Recognising the accessory protein TnpB, from an IS66 family insertion sequence of Pseudomonadota, posed a problem of mixed chemistry. The site combined hydrophobic side chains on β-strands with loops bearing charges of both signs. A binder had to cover the nonpolar surface while finding partners for the charged groups and exposed backbone beside it.

Target sequence: MFRLGADLKVYLHREPINFRAGINSLAVLVQETMELDPFAPAVFAFCNRRRDRMKLLFFDRSGFVMVLKRLTEDRFRWPR

Starting nanobody (VHH): QVQLQESGGGLVMTGGSLRLSCAVSGRSIDDFVIAWFRQAPGKEREFVSGMIIALDITYSADSVKDRFTISRDKTKNTVYLQMNSLKPEDTAVYYCAAVRLREYVIRTSPSEYDYWGQGTQVTVSS

Residues were numbered sequentially along each chain, with no antibody numbering scheme. Every structure here was predicted, and every binding outcome was computed from those structures rather than measured.

The starting nanobody met the target mainly through two loops. CDR3 made backbone hydrogen bonds along the target's Asp7 to Val10, while CDR2 lay against a hydrophobic patch that included the target's Val10, Leu12 and Trp78. At the rim, binder Asp31 in CDR1 formed a salt bridge with target Arg77, and binder Lys74 in the framework formed one with target Asp74. Each trial swapped binder residues in the working design, meaning the best design so far, and was compared with it.

## Trial 1: Position 104

The first swap was Tyr104→Arg in CDR3. The tyrosine shared backbone hydrogen bonding with target Val10 and packed against Val10, Leu12 and Pro79. Predicted affinity decreased, and the swap was dropped. Arginine kept the backbone pairing and the packing on Val10 and Leu12, but lost Pro79. A flexible, charged chain probably covered this nonpolar surface less well than a flat ring.

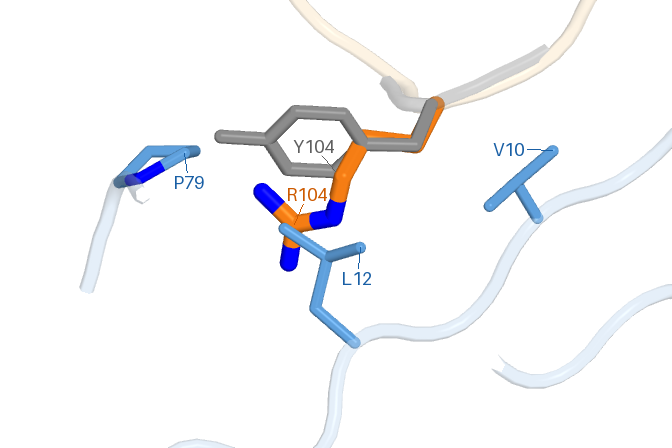
Tyr104→Arg beside target Val10, Leu12 and Pro79, with the old side chain in gray, the new one in orange and target residues in blue. These views use one predicted model apiece and draw its polar contacts as dashes; some don't hold up in repeat predictions, and the text doesn't count them.

## Trial 2: Positions 54 and 104

Ala54→Asp in CDR2 came with Tyr104→Val. The alanine's backbone bonded to that of target Arg77, and the tyrosine covered target Val10, Leu12 and Pro79. The pair ranked far worse and was discarded. No reliable binding arrangement emerged. Valine may have been too short, or aspartate costly to bury, but the two effects could not be separated.

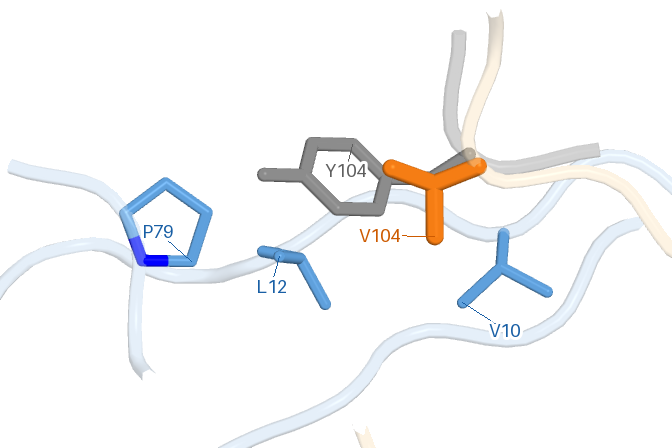
Tyr104→Val with target Val10, Leu12 and Pro79.

## Trial 3: Positions 105 and 106

Val105→Leu and Ile106→Tyr changed neighbours in CDR3. Val105 rested on target Asp7 and Lys9, while Ile106 packed on target Leu8 and paired with its backbone. Predicted affinity was lower, so neither was kept. Leu105 now paired with the backbone of target Val10, as Tyr104 had done. Tyr106 spread over target Gly5 to Lys9 and hydrogen-bonded to the Gly5 and Ala6 backbone, but lost the pairing with Leu8. The loop seemed to have slipped out of register, a cost the new contacts did not repay.

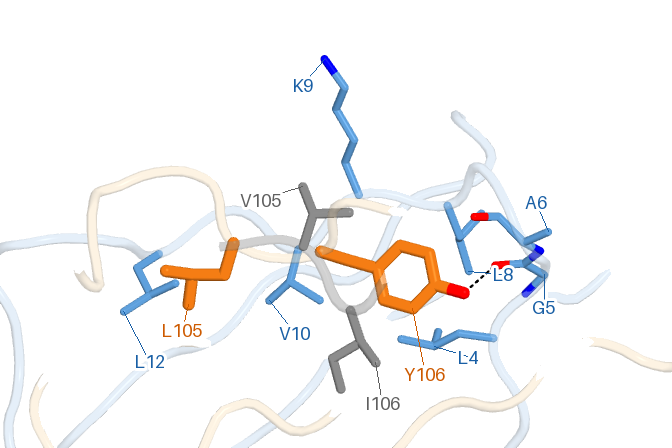
Val105→Leu and Ile106→Tyr near target Gly5, Ala6, Leu8, Lys9, Val10 and Leu12.

## Trial 4: Positions 54 and 58

Next came Ala54→Ser and Thr58→Ser, both in CDR2. Ala54 made its backbone bond with target Arg77, and Thr58 only grazed target Leu8. This variant ranked better and became the working design. Both serines behaved like the residues they replaced, so the contacts did not explain the gain, and neither swap could be credited alone.

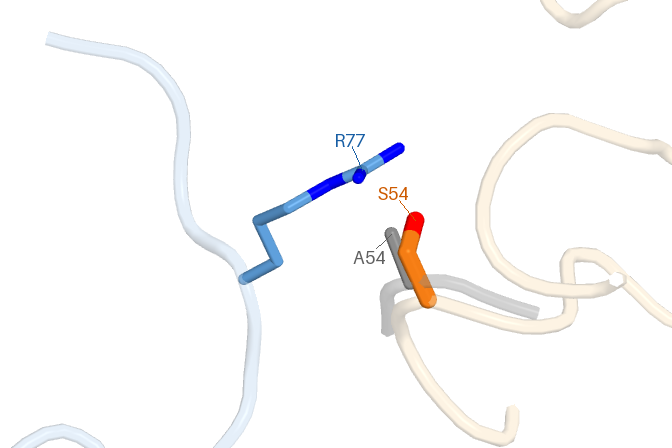
Ala54→Ser next to target Arg77.

## Trial 5: Position 104

Tyr104→Leu put an aliphatic side chain in place of the ring that covered target Val10, Leu12 and Pro79. Predicted affinity decreased sharply, and tyrosine stayed. The complex could no longer be placed with confidence. Hydrophobicity alone was evidently insufficient, perhaps because branched leucine lacked the ring's reach and flat face.

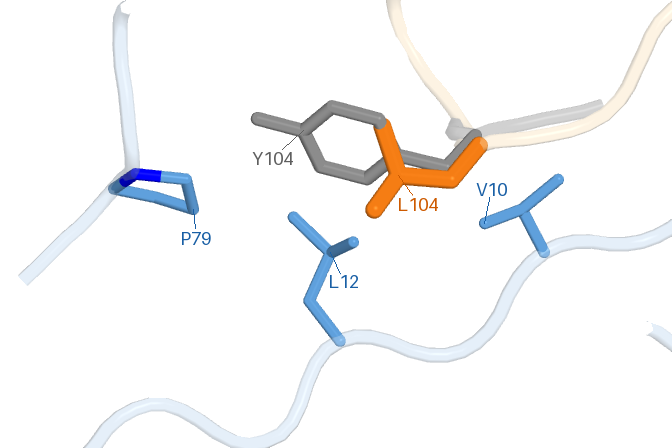
Tyr104→Leu laid onto the earlier design's pose, with target Val10, Leu12 and Pro79.

## Trial 6: Positions 57 and 107

Ile57→Asn in CDR2 was combined with Arg107→Ile in CDR3. Ile57 nestled against target Val10, Met54 and Leu56, and Arg107 formed a salt bridge with target Asp7. Predicted affinity was much lower, and both were rejected. No dependable pose was found. Putting an amide into a hydrophobic patch and removing a charge partner were both plausible causes.

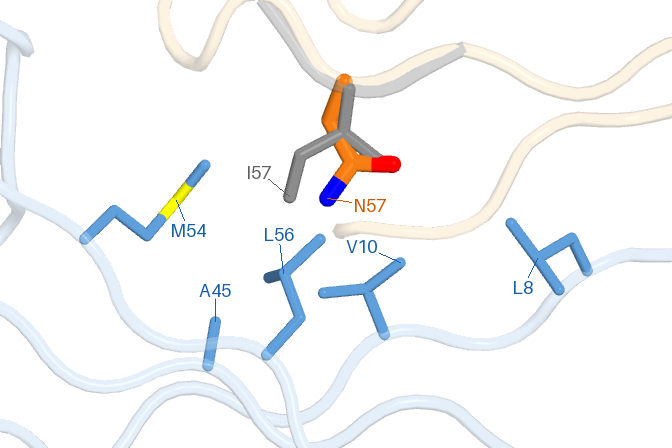
Ile57→Asn laid onto the earlier design's pose, near target Leu8, Val10, Ala45, Met54 and Leu56.

## Trial 7: Positions 107 and 112

Two CDR3 swaps followed, Arg107→His and Glu112→Asp. Arg107 packed on target Asp7 and paired with its charge, whereas Glu112 had no lasting target contact. Together they were expected to hurt binding and were set aside. The nanobody adopted a different pose, in which neither new residue steadily touched the target. Histidine, shorter and mostly neutral, probably could not replace the salt bridge, although Asp112 may have contributed.

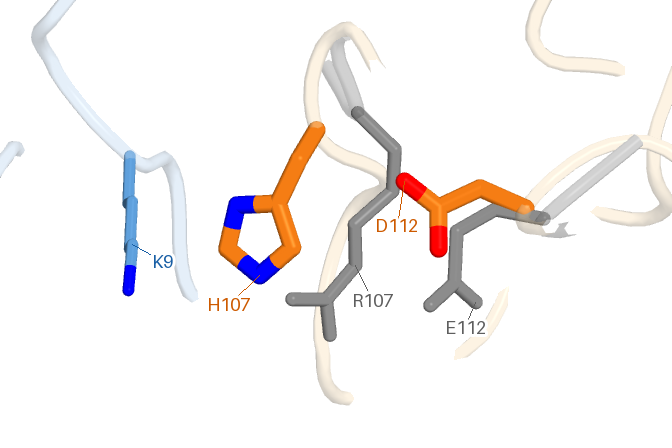
Arg107→His and Glu112→Asp near target Lys9, with the old binder laid onto the new pose.

## Trial 8: Position 104

Tyr104→Trp enlarged the ring lying on target Val10, Leu12 and Pro79. It ranked far worse and was not retained. The pose shifted, and tryptophan packed on target Tyr11 without the backbone pairing to Val10. Binder Ile57 lost target Val10 and Met54, and binder Asp30 came near the like charge of target Asp74. The larger ring apparently did not fit the space tyrosine had filled.

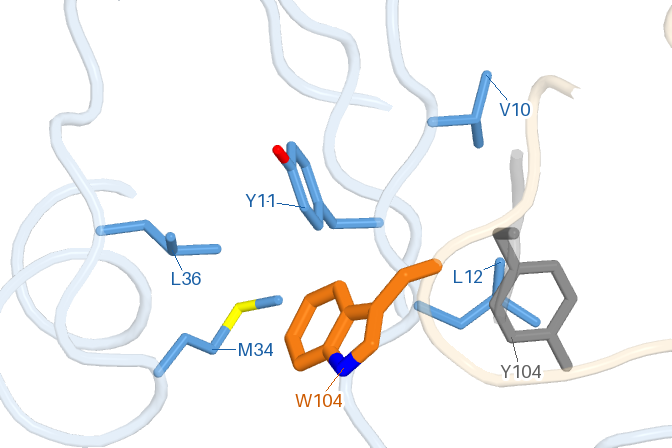
Tyr104→Trp with target Val10, Tyr11, Leu12, Met34 and Leu36, the old binder laid onto the new pose.

## Trial 9: Position 52

In CDR2, Ile52→Phe replaced a side chain that touched target Val10. Predicted affinity fell steeply, so isoleucine remained. The variant had no trustworthy docking position. Binder Ile57 and Tyr104 also converged on Val10, which probably left little room for a rigid phenyl ring.

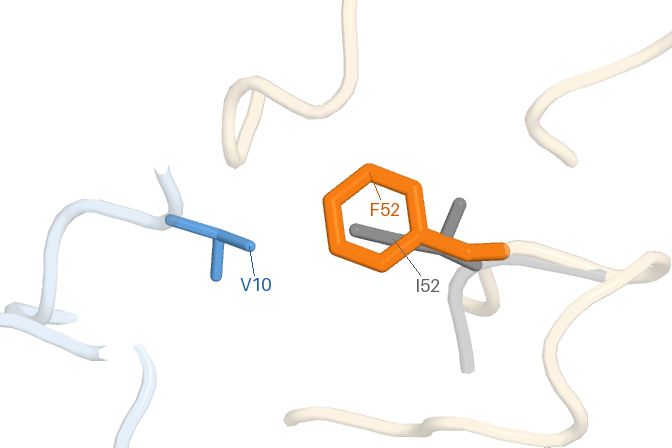
Ile52→Phe beside target Val10.

## Trial 10: Position 30

Asp30→Leu removed a charge from CDR1. In the working design, the aspartate packed on target Arg77 and hydrogen-bonded to it through its own backbone. Predicted affinity was essentially unchanged, and the swap was not adopted. Leucine lost the packing but kept the backbone bond, suggesting that this side chain mattered little.

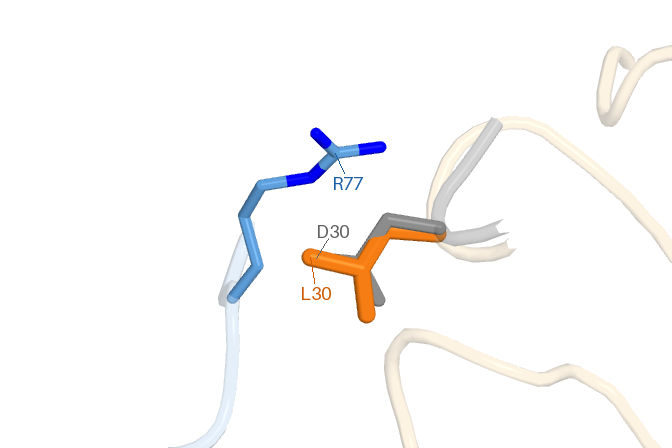
Asp30→Leu next to target Arg77.

## Trial 11: Position 99

Val99→Asp added a charge at a CDR3 position with no persistent target contact. The variant ranked about the same, leaving the working design as it was. Aspartate also stayed clear of the target, which likely explained the indifference.

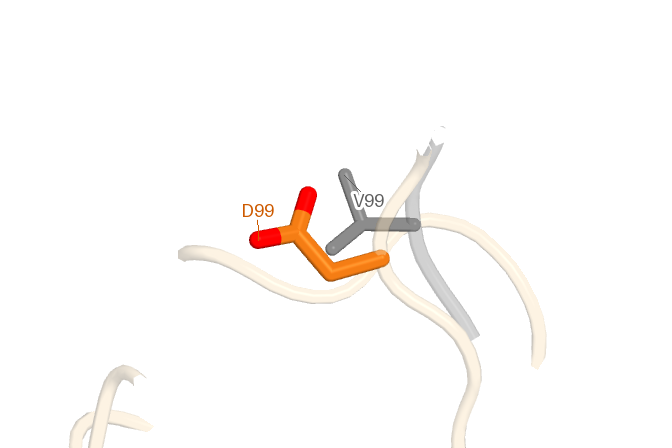
Val99→Asp, with no target residue close enough to be drawn.

## Trial 12: Positions 109 and 112

Ser109→Asp and Glu112→Val moved a negative charge along CDR3. Ser109 just brushed target Asp7, and Glu112 lay off the interface. The pair was expected neither to help nor to hurt, and was left out. The new residues remained just as peripheral, though binder Tyr59 gained packing on Asp7. Both positions seemed too marginal to matter much.

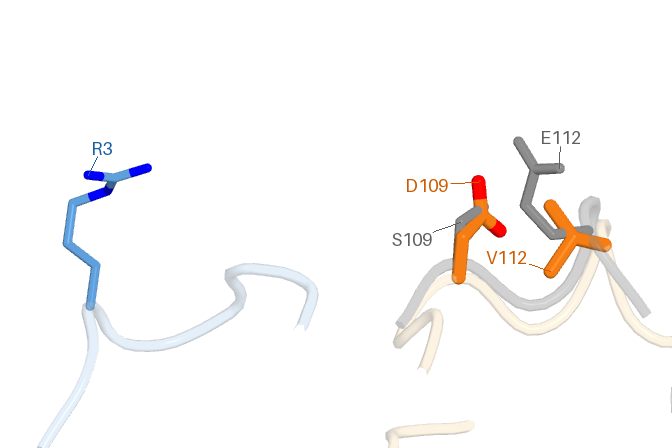
Ser109→Asp and Glu112→Val with target Arg3.

## Trial 13: Positions 106 and 107

Ile106→Val and Arg107→Leu altered the CDR3 residues that paired with the backbone of target Leu8 and the charge of target Asp7, respectively. Predicted affinity decreased, and the originals stayed. The pose shifted: Leu107 took over the Leu8 pairing, and Val106 moved onto target Asp7 and Lys9. Despite some new contacts elsewhere, binder Leu55 lost target Leu12, binder Ile57 lost target Val10, and binder Lys74 lost its salt bridge. Arg107 may have helped fix the loop's register, though it was never swapped alone.

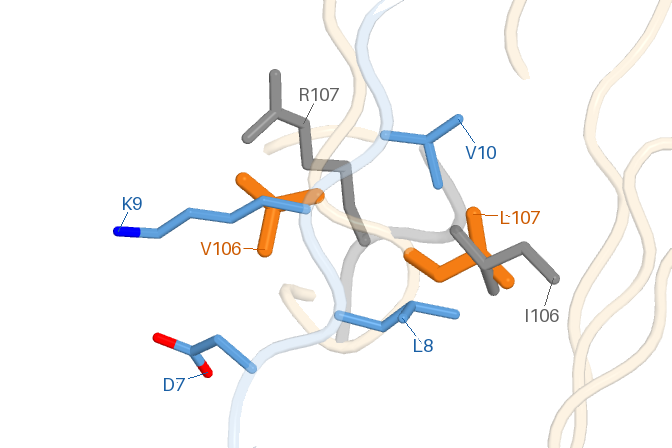
Ile106→Val and Arg107→Leu along target Asp7, Leu8, Lys9 and Val10, with the old binder laid onto the new pose.

## Trial 14: Positions 104 and 105

Tyr104→Met was paired with Val105→Gln. The tyrosine covered target Val10, Leu12 and Pro79, and the valine lay on target Asp7 and Lys9. These swaps were expected to hurt badly and were abandoned. No convincing complex was predicted. Losing the ring was a likely cause, given the earlier single swaps at 104, but glutamine could have shared the blame.

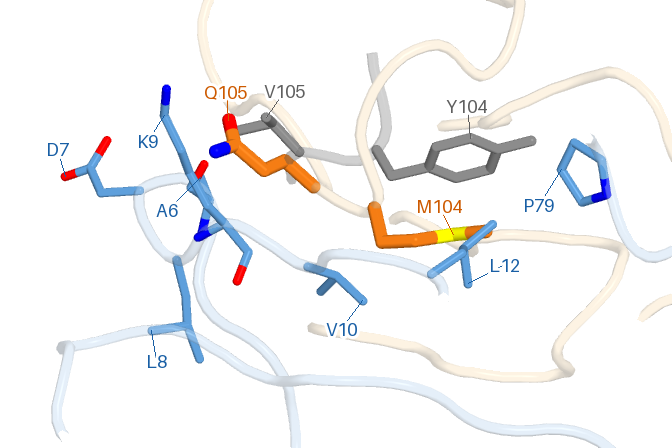
Tyr104→Met and Val105→Gln with target Ala6 to Val10, Leu12 and Pro79.

## Trial 15: Position 56

Asp56→Tyr changed a CDR2 residue that held target Lys69 through a salt bridge and a backbone hydrogen bond. Predicted affinity increased, and tyrosine joined the working design. It gave up both bonds, but packed on target Lys69, Leu71 and Phe76 and hydrogen-bonded to target Asp74. Exposed salt bridges often yield little because water competes for both charges. Burying nonpolar surface while satisfying the hydroxyl was probably the better bargain.

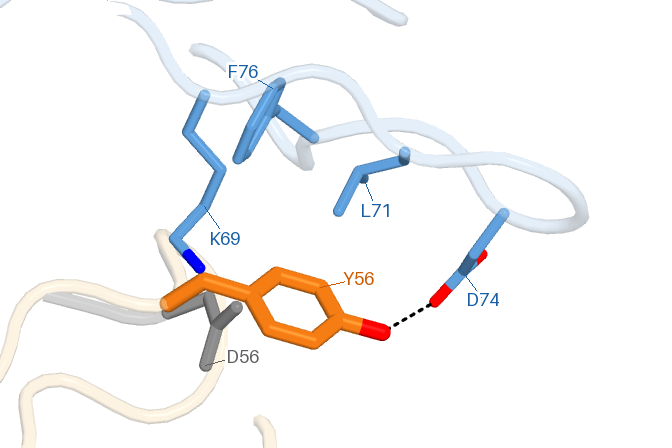
Asp56→Tyr among target Lys69, Leu71, Asp74 and Phe76.

## Trial 16: Position 105

Val105→Gln was now tried alone, replacing the CDR3 valine that rested on target Asp7 and Lys9. It ranked worse, and valine was retained. Glutamine touched target Asp7, Leu8 and Lys9 and bonded to the Asp7 backbone, but binder Arg107 lost its salt bridge to Asp7. That trade may have been unfavourable, and β-branched valine may also have better supported an extended backbone. The milder loss here hinted that Met104 had contributed in trial 14, although the working design had since changed.

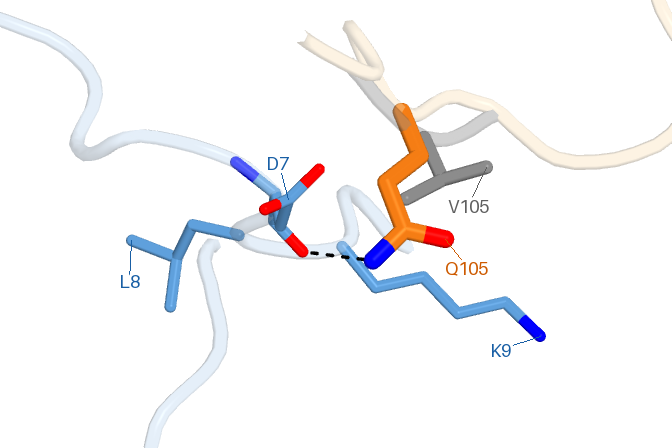
Val105→Gln with target Asp7, Leu8 and Lys9.

## Trial 17: Position 53

Ile53→Pro altered a CDR2 residue that made no sustained contact with the target. Predicted affinity was higher, and the swap was carried forward. Proline made no steady contact either. Binder Ile52 lost its packing on target Val10, and binder Asp30 traded its backbone bond to target Arg77 for packing. These changes did not explain the gain, but proline restricts the backbone and may have held CDR2 in a suitable shape.

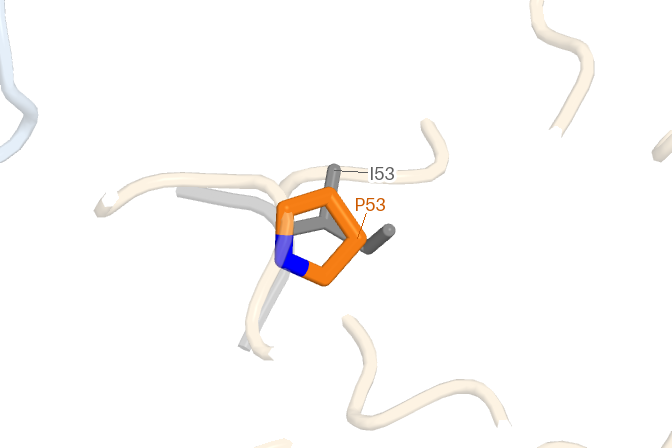
Ile53→Pro, with no target residue near enough to be drawn.

## Trial 18: Positions 55 and 56

Leu55→Ala and Tyr56→Phe trimmed two CDR2 side chains. Leu55 packed on target Leu12 and Trp78, while Tyr56 lay on target Lys69, Leu71 and Phe76 and bonded to target Asp74. Predicted affinity was far lower, and neither swap was kept. The binding mode became uncertain. Alanine probably left a hydrophobic gap and phenylalanine lacked the hydroxyl, but their separate costs remained unknown.

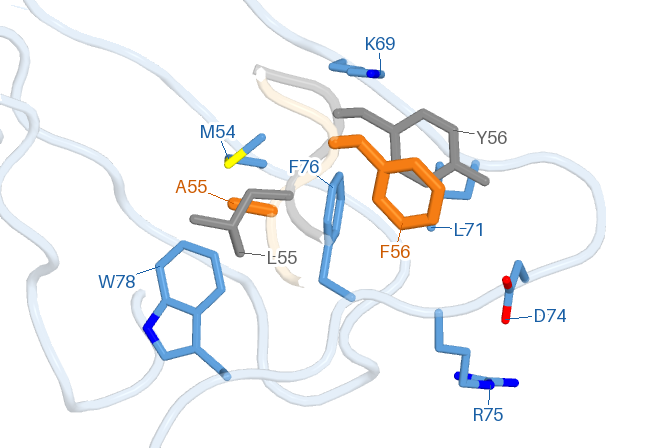
Leu55→Ala and Tyr56→Phe near target Met54, Lys69, Leu71, Asp74, Phe76 and Trp78.

## The best design and the target's preferences

The best design came from trial 17 and carried Ile53→Pro, Ala54→Ser, Asp56→Tyr and Thr58→Ser, all in CDR2. It ranked far better than the start, with a confidently predicted interface.

Final sequence: QVQLQESGGGLVMTGGSLRLSCAVSGRSIDDFVIAWFRQAPGKEREFVSGMIPSLYISYSADSVKDRFTISRDKTKNTVYLQMNSLKPEDTAVYYCAAVRLREYVIRTSPSEYDYWGQGTQVTVSS

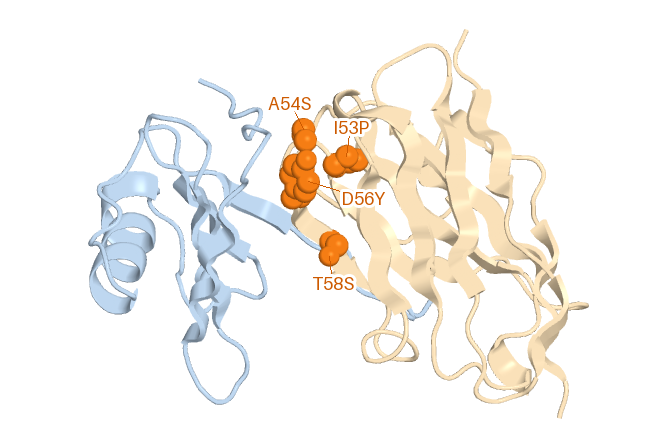
The whole final complex, with the target in pale blue, the binder in pale orange and the side chains that differ from the start as orange spheres.

In CDR3, the predictions favoured backbone pairing of binder positions 104 and 106 with target Val10 and Leu8. Tyrosine suited 104, where arginine, leucine and tryptophan each ranked worse. Compact Val105 and Ile106, followed by Arg107 and Thr108 engaging target Asp7, completed the preferred segment.

In CDR2, they favoured aliphatic Leu55 and Ile57 on the hydrophobic patch, although these were only tested in paired swaps, and tyrosine at 56 across target Lys69, Leu71, Asp74 and Phe76. Proline at 53 was also preferred, as were the serines at 54 and 58 taken together. Binder Tyr59 on target Ala6 and Leu8, and the rim salt bridges from binder Asp31 and Lys74, were present in the final interface but went untested. Binder positions 30, 99, 109 and 112 tolerated change.

The predictions argued against extra bulk at 52 or 104, shrinking the hydrophobic anchors or making them polar, and any swap that moved CDR3 out of register or cost the salt bridge to target Asp7.